Mutating a nanobody against a bacterial cupin domain

The nanobody covers a patch of strands, loops and a short helix on its target, a bacterial Cupin 2 conserved barrel domain-containing protein. The patch includes a tryptophan, a lysine-rich strand and several acidic side chains. Structures and changes in binding are all predicted here, and none is measured.

Target sequence: MKPTLVKKGETWIKRKKDKVVWEYNKGQFDKVDIAKTKVIGRYPEAGWAANKVSTMLYFLLSGSAILTLEAGEKFRMKSDDVFILPPNTWYSIDGKFEALMVCSPVWTSDQSIKKD

Starting nanobody: QVQLVETGGGLVQAGGSLRLSCVASGGTSRIDIIGWFRQAPGKERDFVAGIFWDSGETYYQDSVKGRFTISRDNAKNTVYLQMNSLKPEDTAVYYCKADLKRTLKRPIGGEVWGRGTLVTVSS

The predicted pose of the binder on its target:
Amino acid sequence: MKPTLVKKGETWIKRKKDKVVWEYNKGQFDKVDIAKTKVIGRYPEAGWAANKVSTMLYFLLSGSAILTLEAGEKFRMKSDDVFILPPNTWYSIDGKFEALMVCSPVWTSDQSIKKD
Amino acid sequence: QVQLVETGGGLVQAGGSLRLSCVASGGTSRIDIIGWFRQAPGKERDFVAGIFWDSGETYYQDSVKGRFTISRDNAKNTVYLQMNSLKPEDTAVYYCKADLKRTLKRPIGGEVWGRGTLVTVSS
């Protein structure tokens, strides 16, 4: 991989009911992934989510959120806070916030899992 | 290797319509998302519309929502951008782009760009 500038305008804008996502690593590099997201509400909408392989970080840029682990422990997040989710960690996140999401190795859809 | 070829650009009057086509070839089952970006003279290339290959879910830039429609012809491996109610600010080179699937077995998916097709909207 060569040194590369990725412009925001050249990212896909993935707009869902409760969030907007800008994805920057489109398969040029497999070591790390970064996306920006704007969220209102709970993710997942119901139940819990986890990643099978990647460690995911939420770096809050603005707003606030409560991150809840399946076992019940809750963490209040505000601007400049970071939450680190190792693989196979079931969680939900609920709030109104903007964040950078970093994954290592890169996020893939087949590793993303959900349950009720 | 996935290749993308755009056609359908041209000159059109404001308020008119135009349909762009992007023909995909070379392993189209690897496509995750495909769609359109545009670059006006002197400006950066910007997202216009996208469609997920498998689900058919569509996404639009706010400035084109309601005027542009992205669709796919399953039989022809072709993605269309129907552009209605065209405005002079829609004048740009329109590029087809595809991102390839990323999986645990193939985490480097890749991206592919077409060569572009010029759309000119006159007042």
């Amino acid at each position: 991989m060569k040194p590369t500038l990725v412009k925001k305008g050249e990212t896909w804008i993935k707009r869902k009911k409760d969030k907007v996502v800008w994805e920057y690593n489109k398969g040029q590099f497999d070591k790390v992934d970064i996306a920006k997201t704007k969220v209102i509400g709970r993710y997942p909408e119901a139940g819990w989510a986890a990643n099978k392989v990647s460690t995911m970080l939420y770096f809050l840029l603005s707003g606030s959120a409560i991150l809840t682990l399946e076992a019940g422990e809750k963490f209040r997040m505000k601007s400049d806070d970071v939450f680190i989710l190792p693989p196979n960690t079931w969680y939900s996140i609920d709030g109104k916030f903007e964040a950078l999401m970093v994954c290592s190795p890169v996020w893939t859809s087949d590793q993303s899992i959900k349950k009720d | 290797q996935v290749q993308l070829v755009e056609t359908g650009g041209g000159l059109v009057q404001a308020g008119g319509s135009l349909r762009l086509s992007c023909v995909a070839s070379g392993g189209t089952s690897r496509i995750d998302i495909i769609g359109w970006f545009r670059q006006a003279p002197g400006k950066e290339r910007d997202f216009v519309a996208g469609i997920f290959w498998d689900s058919g879910e569509t996404y639009y830039q706010d400035s084109v929502k309601g005027r542009f429609t992205i669709s796919r012809d399953n039989a022809k491996n072709t993605v269309y951008l129907q552009m209605n109610s065209l405005k002079p600010e829609d004048t740009a080179v329109y590029y087809c782009k595809a991102d390839l699937k990323r999986t645990l077995k193939r985490p480097i998916g890749g991206e592919v760009w077409g060569r572009g097709t010029l759309v000119t909207v006159s007042s």

Numbering runs sequentially along each chain rather than following an antibody scheme. In the starting model, binder I33, F37, F47, K97 and D99 surround target W12. Binder E44, R45, E57 and D62 form salt bridges with target K7, E10, K16 and R15, respectively, while CDR3 reaches across to target D30, D33, V53 and D110. Mutations always refer to the binder, and each variant is built on and compared with the current lead, initially this design.

The first variant, G50N/T103Q, is predicted to destabilize the complex greatly. Binder G50 in CDR2 grazes target W12, and binder T103 in CDR3 rests against target D110. Both replacements are larger and polar, but the variant has no reliable pose to show whether either interferes.

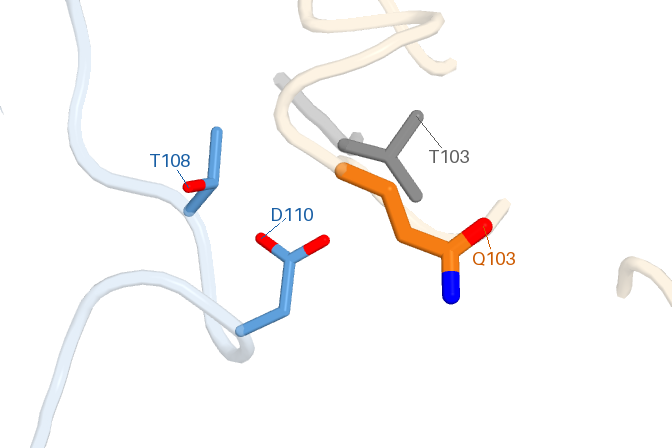
T103Q beside target T108 and D110, with the old side chain gray, the new one orange and target residues blue. Dashes in these pictures mark polar contacts in a single prediction; the text follows the consensus of the predictions, so the two can differ.

I33L/G109L is also predicted to be strongly destabilizing, and its placement is uncertain. Binder I33 in CDR1 packs against target W12, while binder G109 in CDR3 skims target G27. Leucine keeps position 33 hydrophobic but adds considerable bulk at 109, where it may crowd the target loop.

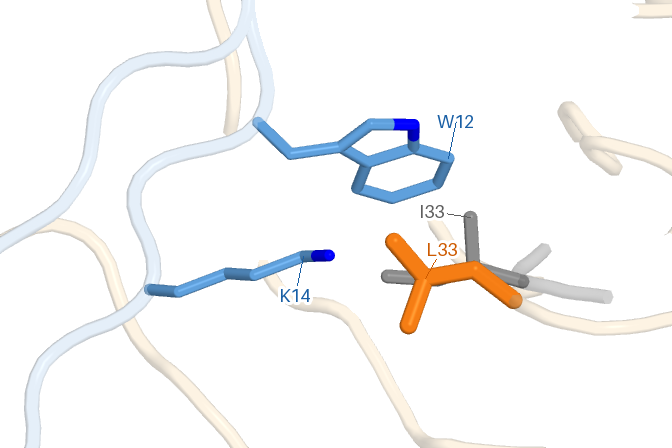
I33L with target W12 and K14.

For D99E/R102E/G109E, all in CDR3, the prediction is a large loss of stability. In the current lead, binder D99 hydrogen-bonds to target W12 and binder R102 pairs with target D33. The variant lengthens the first, reverses the charge of the second and puts an acid beside target G27. Repulsion from D33 is plausible, though no dependable model emerges.

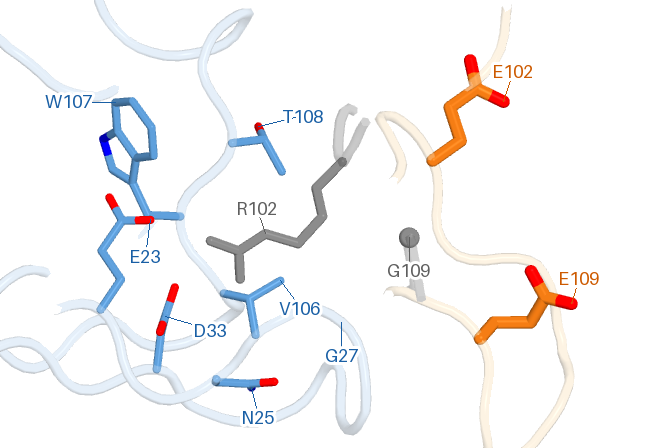
R102E and G109E, laid onto the earlier pose, with target N25, G27 and D33.

Y59H/K97R/L104I is predicted to stabilize the complex and becomes the current lead. In CDR2, binder H59 keeps the tyrosine's packing on target K14 and R15, gives up target K16 and adds a hydrogen bond to the R15 backbone. In CDR3, binder R97 still bonds to the backbone of target E10 and lies against W12, though it comes near the like-charged target K26. Binder I104 preserves leucine's packing on target V53, D110 and Q111 and its backbone bond to D110. The added hydrogen bond may help, but the gain belongs to the set. In this lead, binder G109 and G110 both make backbone hydrogen bonds to target G27.

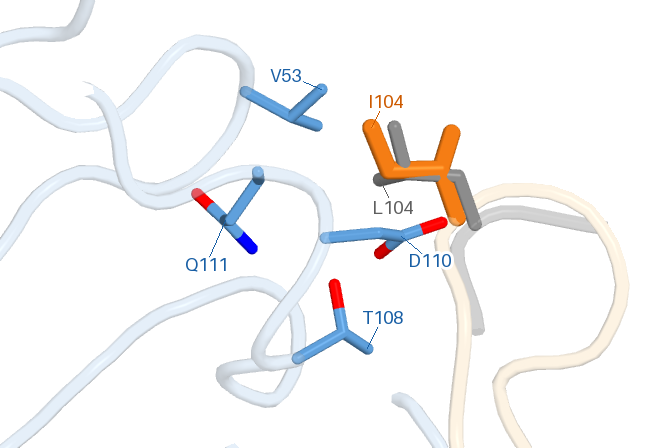
L104I among target V53, T108, D110 and Q111.

With R102L/G109L, predicted stability falls sharply and the binder cannot be placed with confidence. Leucine cannot replace the salt bridge from binder R102 to target D33. At 109, it may hinder the close backbone approach to target G27 that glycine allows.

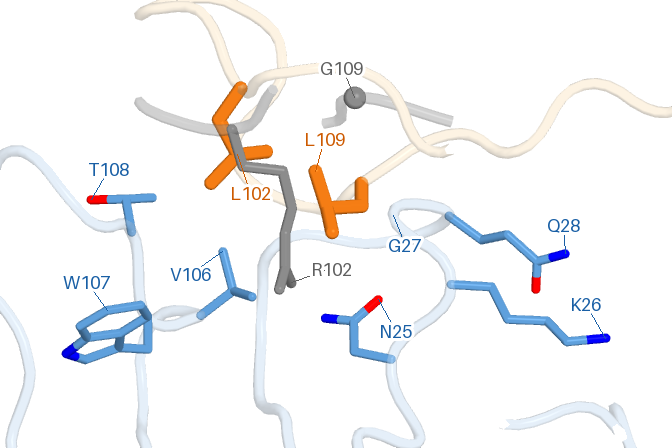
R102L and G109L, laid onto the earlier pose, near target N25, G27 and V106.

I33L/D99N/R102L is likewise predicted to destabilize the complex severely. It reshapes one binder contact with target W12, neutralizes another and again removes the charge facing target D33. Even the conservative-looking exchanges could matter, but without a credible pose their effects remain unresolved.

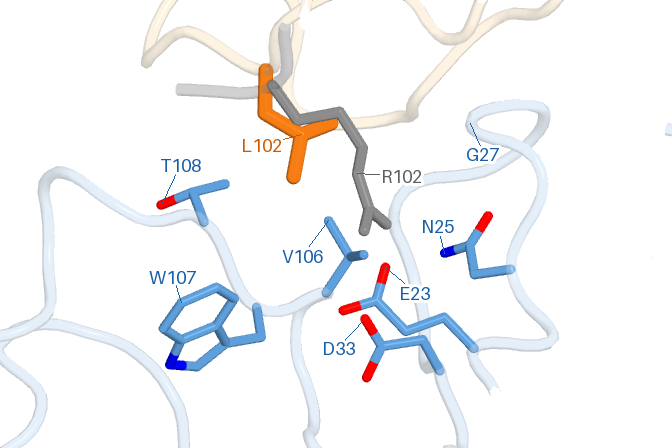
R102L, laid onto the earlier pose, near target N25, D33 and W107.

I34L/I108Y/G110E is predicted to destabilize the complex. Binder position 34 in CDR1 only brushes target W12 with either side chain. In CDR3, binder Y108 keeps target Q28 and D30 but loses F29, and binder E110 loses glycine's backbone bond to target G27. Binder E111 also leaves target K26. New contacts elsewhere, including binder R102 with target N25 and T108, apparently do not make up for loosening this stretch.

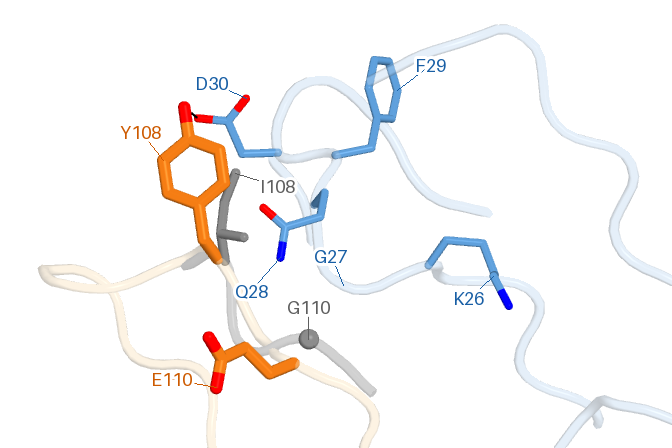
I108Y and G110E along target K26, G27, Q28, F29 and D30.

Next, R102Q/I104H lowers the predicted stability. Binder Q102 trades the salt bridge with target D33 for hydrogen bonds to target N25 and the F29 backbone, plus packing on G27. Binder H104 has no consistent contact where isoleucine lay against target V53, D110 and Q111. The new polar bonds seem a poor exchange for a charge pair and aliphatic packing.

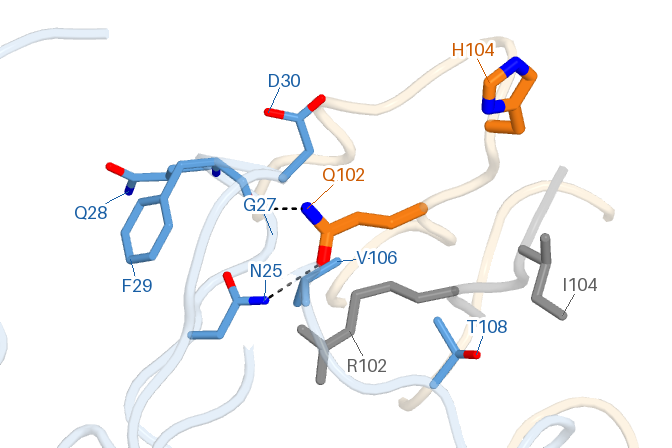
R102Q and I104H with target N25, G27, F29 and T108.

A large predicted destabilization follows G35R/P107L, which yields no trustworthy pose. Binder G35 in CDR1 sits at the edge of target W12, where arginine may find little room. Binder P107 packs on target D30, and replacing its rigid ring could also alter the shape of CDR3.

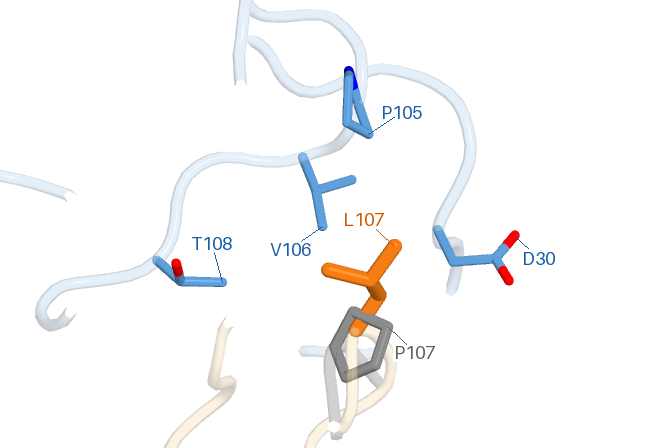
P107L near target D30, P105, V106 and T108.

I33P/G50N/D99S is predicted to make the complex less stable. Binder P33 still packs on target W12, and binder N50 now packs there too and bonds to the backbone of target I13. Binder S99 keeps the hydrogen bond to W12 and also touches target K26. These contacts do not explain the loss. They do show that N50 can be accommodated, so it need not be what upset the pose in G50N/T103Q.

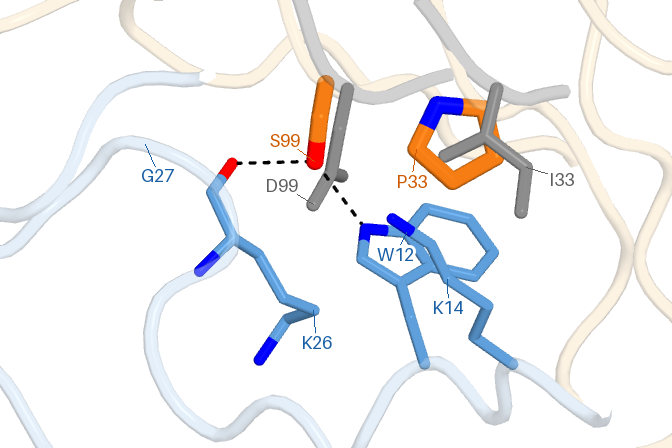
D99S and I33P with target W12, K14, K26 and G27.

The model also predicts destabilization for F52W/I104F/I108T. Binder W52 in CDR2 packs on target K14 as phenylalanine did. Binder F104 retains the backbone bond to target D110 but loses isoleucine's packing, and the smaller binder T108 lets go of target Q28. The bond between binder G110 and target G27 disappears too. At 104, shape seems to count for more than hydrophobic bulk.

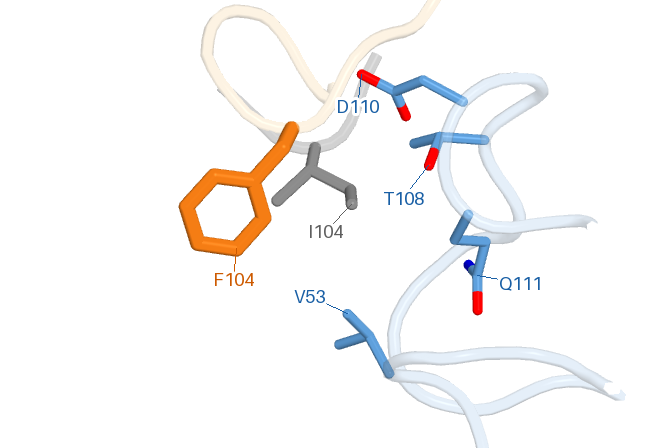
I104F beside target V53, T108, D110 and Q111.

I104H/G110L is predicted to destabilize the complex. This time binder H104 stays engaged, packing on target V53 and D110 and hydrogen-bonding to target T108 and D110, although Q111 is lost. Binder L110 has no lasting contact, where glycine bonded to target G27. Since histidine makes added bonds here, the lost backbone pairing is a reasonable suspect.

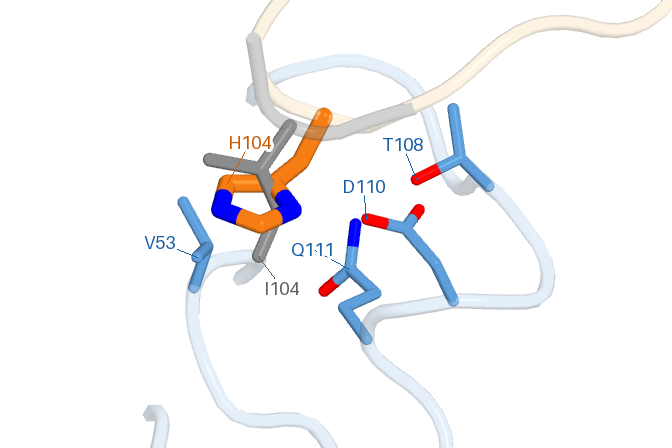
I104H with target V53, T108, D110 and Q111.

I34P/F52Y/D99F brings a steep drop in predicted stability and leaves the binding mode undefined. Binder Y52 adds a hydroxyl near target K14, and proline at binder 34 may distort the backbone beside target W12. Phenylalanine at binder 99 is bulky and cannot make aspartate's side-chain hydrogen bond to W12.

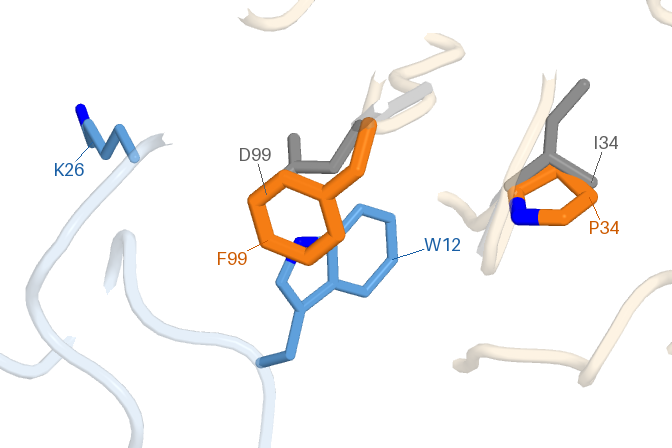
D99F and I34P, laid onto the earlier pose, with target W12 and K26.

Under I34L/I104R/I108V, the complex is predicted to be destabilized. Binder L34 remains marginal at target W12. Binder R104 only grazes target V53 and D110, despite a charge that might suit the aspartate, and binder T103 loses D110 as well. Binder V108 keeps target D30 but exchanges Q28 and F29 for G27. This suggests a poorer fit of CDR3 at both sites.

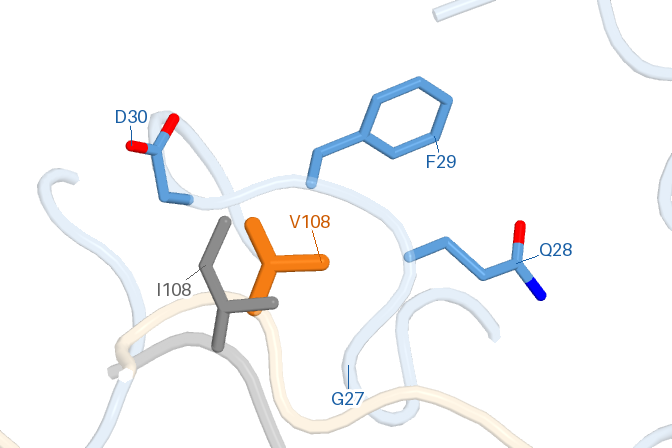
I108V near target G27, Q28, F29 and D30.

D99N/R102P/I104V is predicted to reduce stability. Binder N99 preserves the contacts with target W12 and adds a bond to the backbone of target N25. However, binder P102 loses the salt bridge to target D33, binder V104 makes no persistent contact, and binder T103 and P107 leave target D110 and D30. Binder D32 and F52 pick up target S109, apparently too little to offset the release of this part of CDR3.

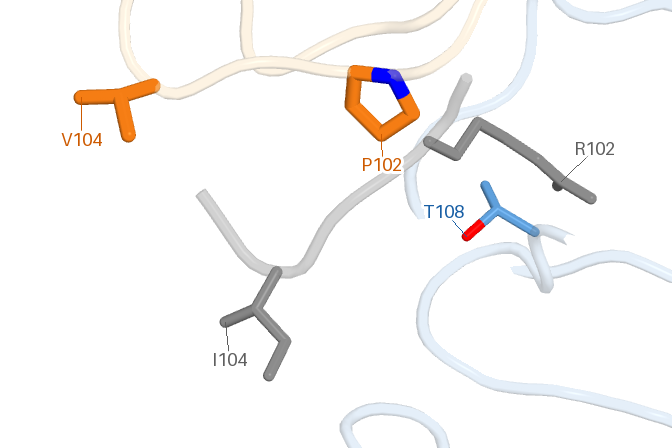
R102P and I104V near target T108, with the old binder laid onto the new pose.

H59N/R97N is predicted to destabilize the complex greatly. Binder N59 keeps histidine's contacts and adds target I13. Binder N97 hydrogen-bonds to target W12 but no longer reaches the E10 backbone. Binder D32 and D99 gain salt bridges to target K14, while those from binder R45 to target E10 and binder E57 to target K16 are lost. A long basic residue at 97 may help hold the original arrangement.

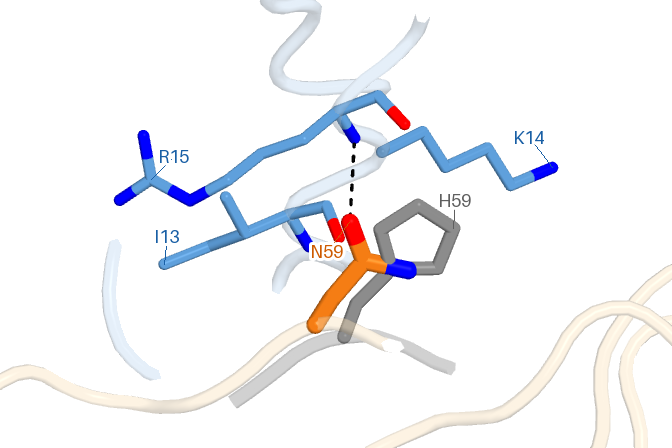
H59N with target I13, K14 and R15.

F52E/K105R is predicted to stabilize the complex, and both mutations carry forward into the current lead. Binder E52 exchanges packing on target K14 for a salt bridge with target K16, a natural match for this basic strand. Binder E57 now also packs on K16, binder Y60 gains a backbone bond to target R15, and binder R97 is no longer close to target K26. Position 105 in CDR3 has no regular target contact as lysine or arginine, so E52 is the likelier contributor, although it is not tested alone.

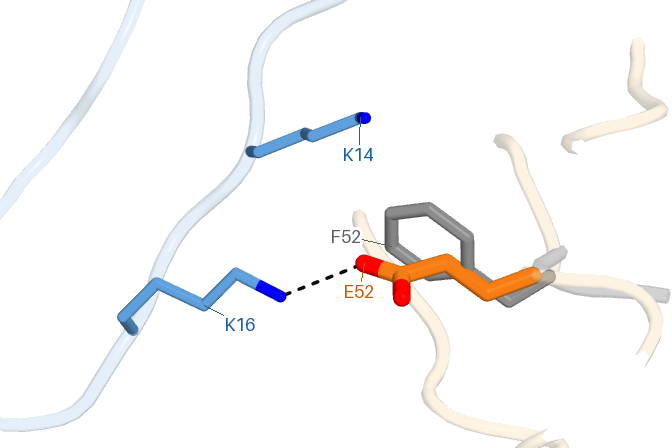
F52E beside target K14 and K16.

For G35L/E111N, the predicted destabilization is large, with no convincing pose. Leucine, like arginine before it, adds bulk at binder 35 next to target W12. In CDR3, binder E111 packs on target K26 and forms a salt bridge with it, which the shorter, neutral asparagine cannot reproduce.

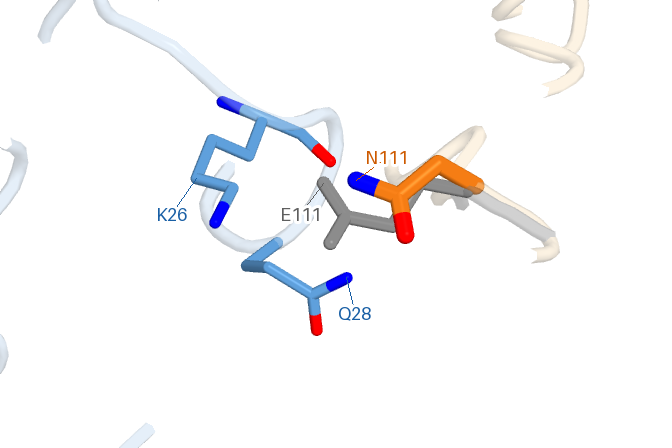
E111N, laid onto the earlier pose, with target K26 and Q28.

E52Q/R97Y is predicted to be heavily destabilizing and also gives no settled pose. Glutamine removes the binder charge facing target K16. Tyrosine replaces the flexible arginine that lies along target W12 and bonds to the E10 backbone. This fits the earlier loss with N97, but either mutation could contribute.

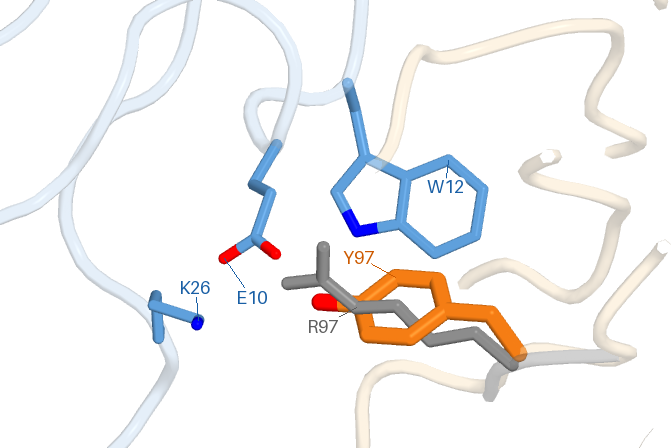
R97Y, laid onto the earlier pose, with target E10, W12 and K26.

The best design overall carries F52E/Y59H/K97R/L104I/K105R. It is predicted to form a far more stable complex than the starting nanobody, with moderate confidence in the modelled interface.

Final nanobody: QVQLVETGGGLVQAGGSLRLSCVASGGTSRIDIIGWFRQAPGKERDFVAGIEWDSGETHYQDSVKGRFTISRDNAKNTVYLQMNSLKPEDTAVYYCRADLKRTIRRPIGGEVWGRGTLVTVSS

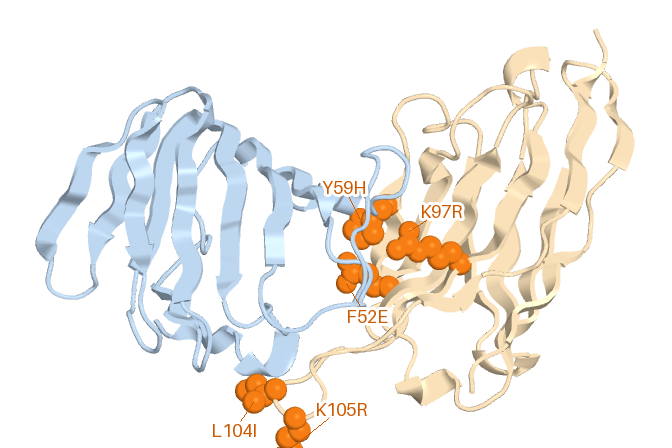
The whole final complex, with the target pale blue, the binder pale orange and the side chains that differ from the start as orange spheres.

The predictions favor a binder that encloses target W12 with hydrophobic I33, F37 and F47, a small hydrogen-bonding residue such as D99, and a long basic residue at 97 that reaches the target E10 backbone. Around this core they favor complementary charges: binder E52 and E57 for target K16, D62 for R15, E44 for K7, R45 for E10, R102 for D33 and E111 for K26. Binder H59 adds a hydrogen bond to the target R15 backbone.

In CDR3, the favored binder has isoleucine at 104 against target V53, D110 and Q111, P107 and I108 against target D30, and glycines at 109 and 110 pairing with the backbone of target G27. Because mutations come in groups, these preferences are inferences. The predictions argue against bulk at binder 35, 109 or 110, against aromatic, charged or shorter residues at 104, and against giving up the established salt bridges, even when new hydrogen bonds appear in their place.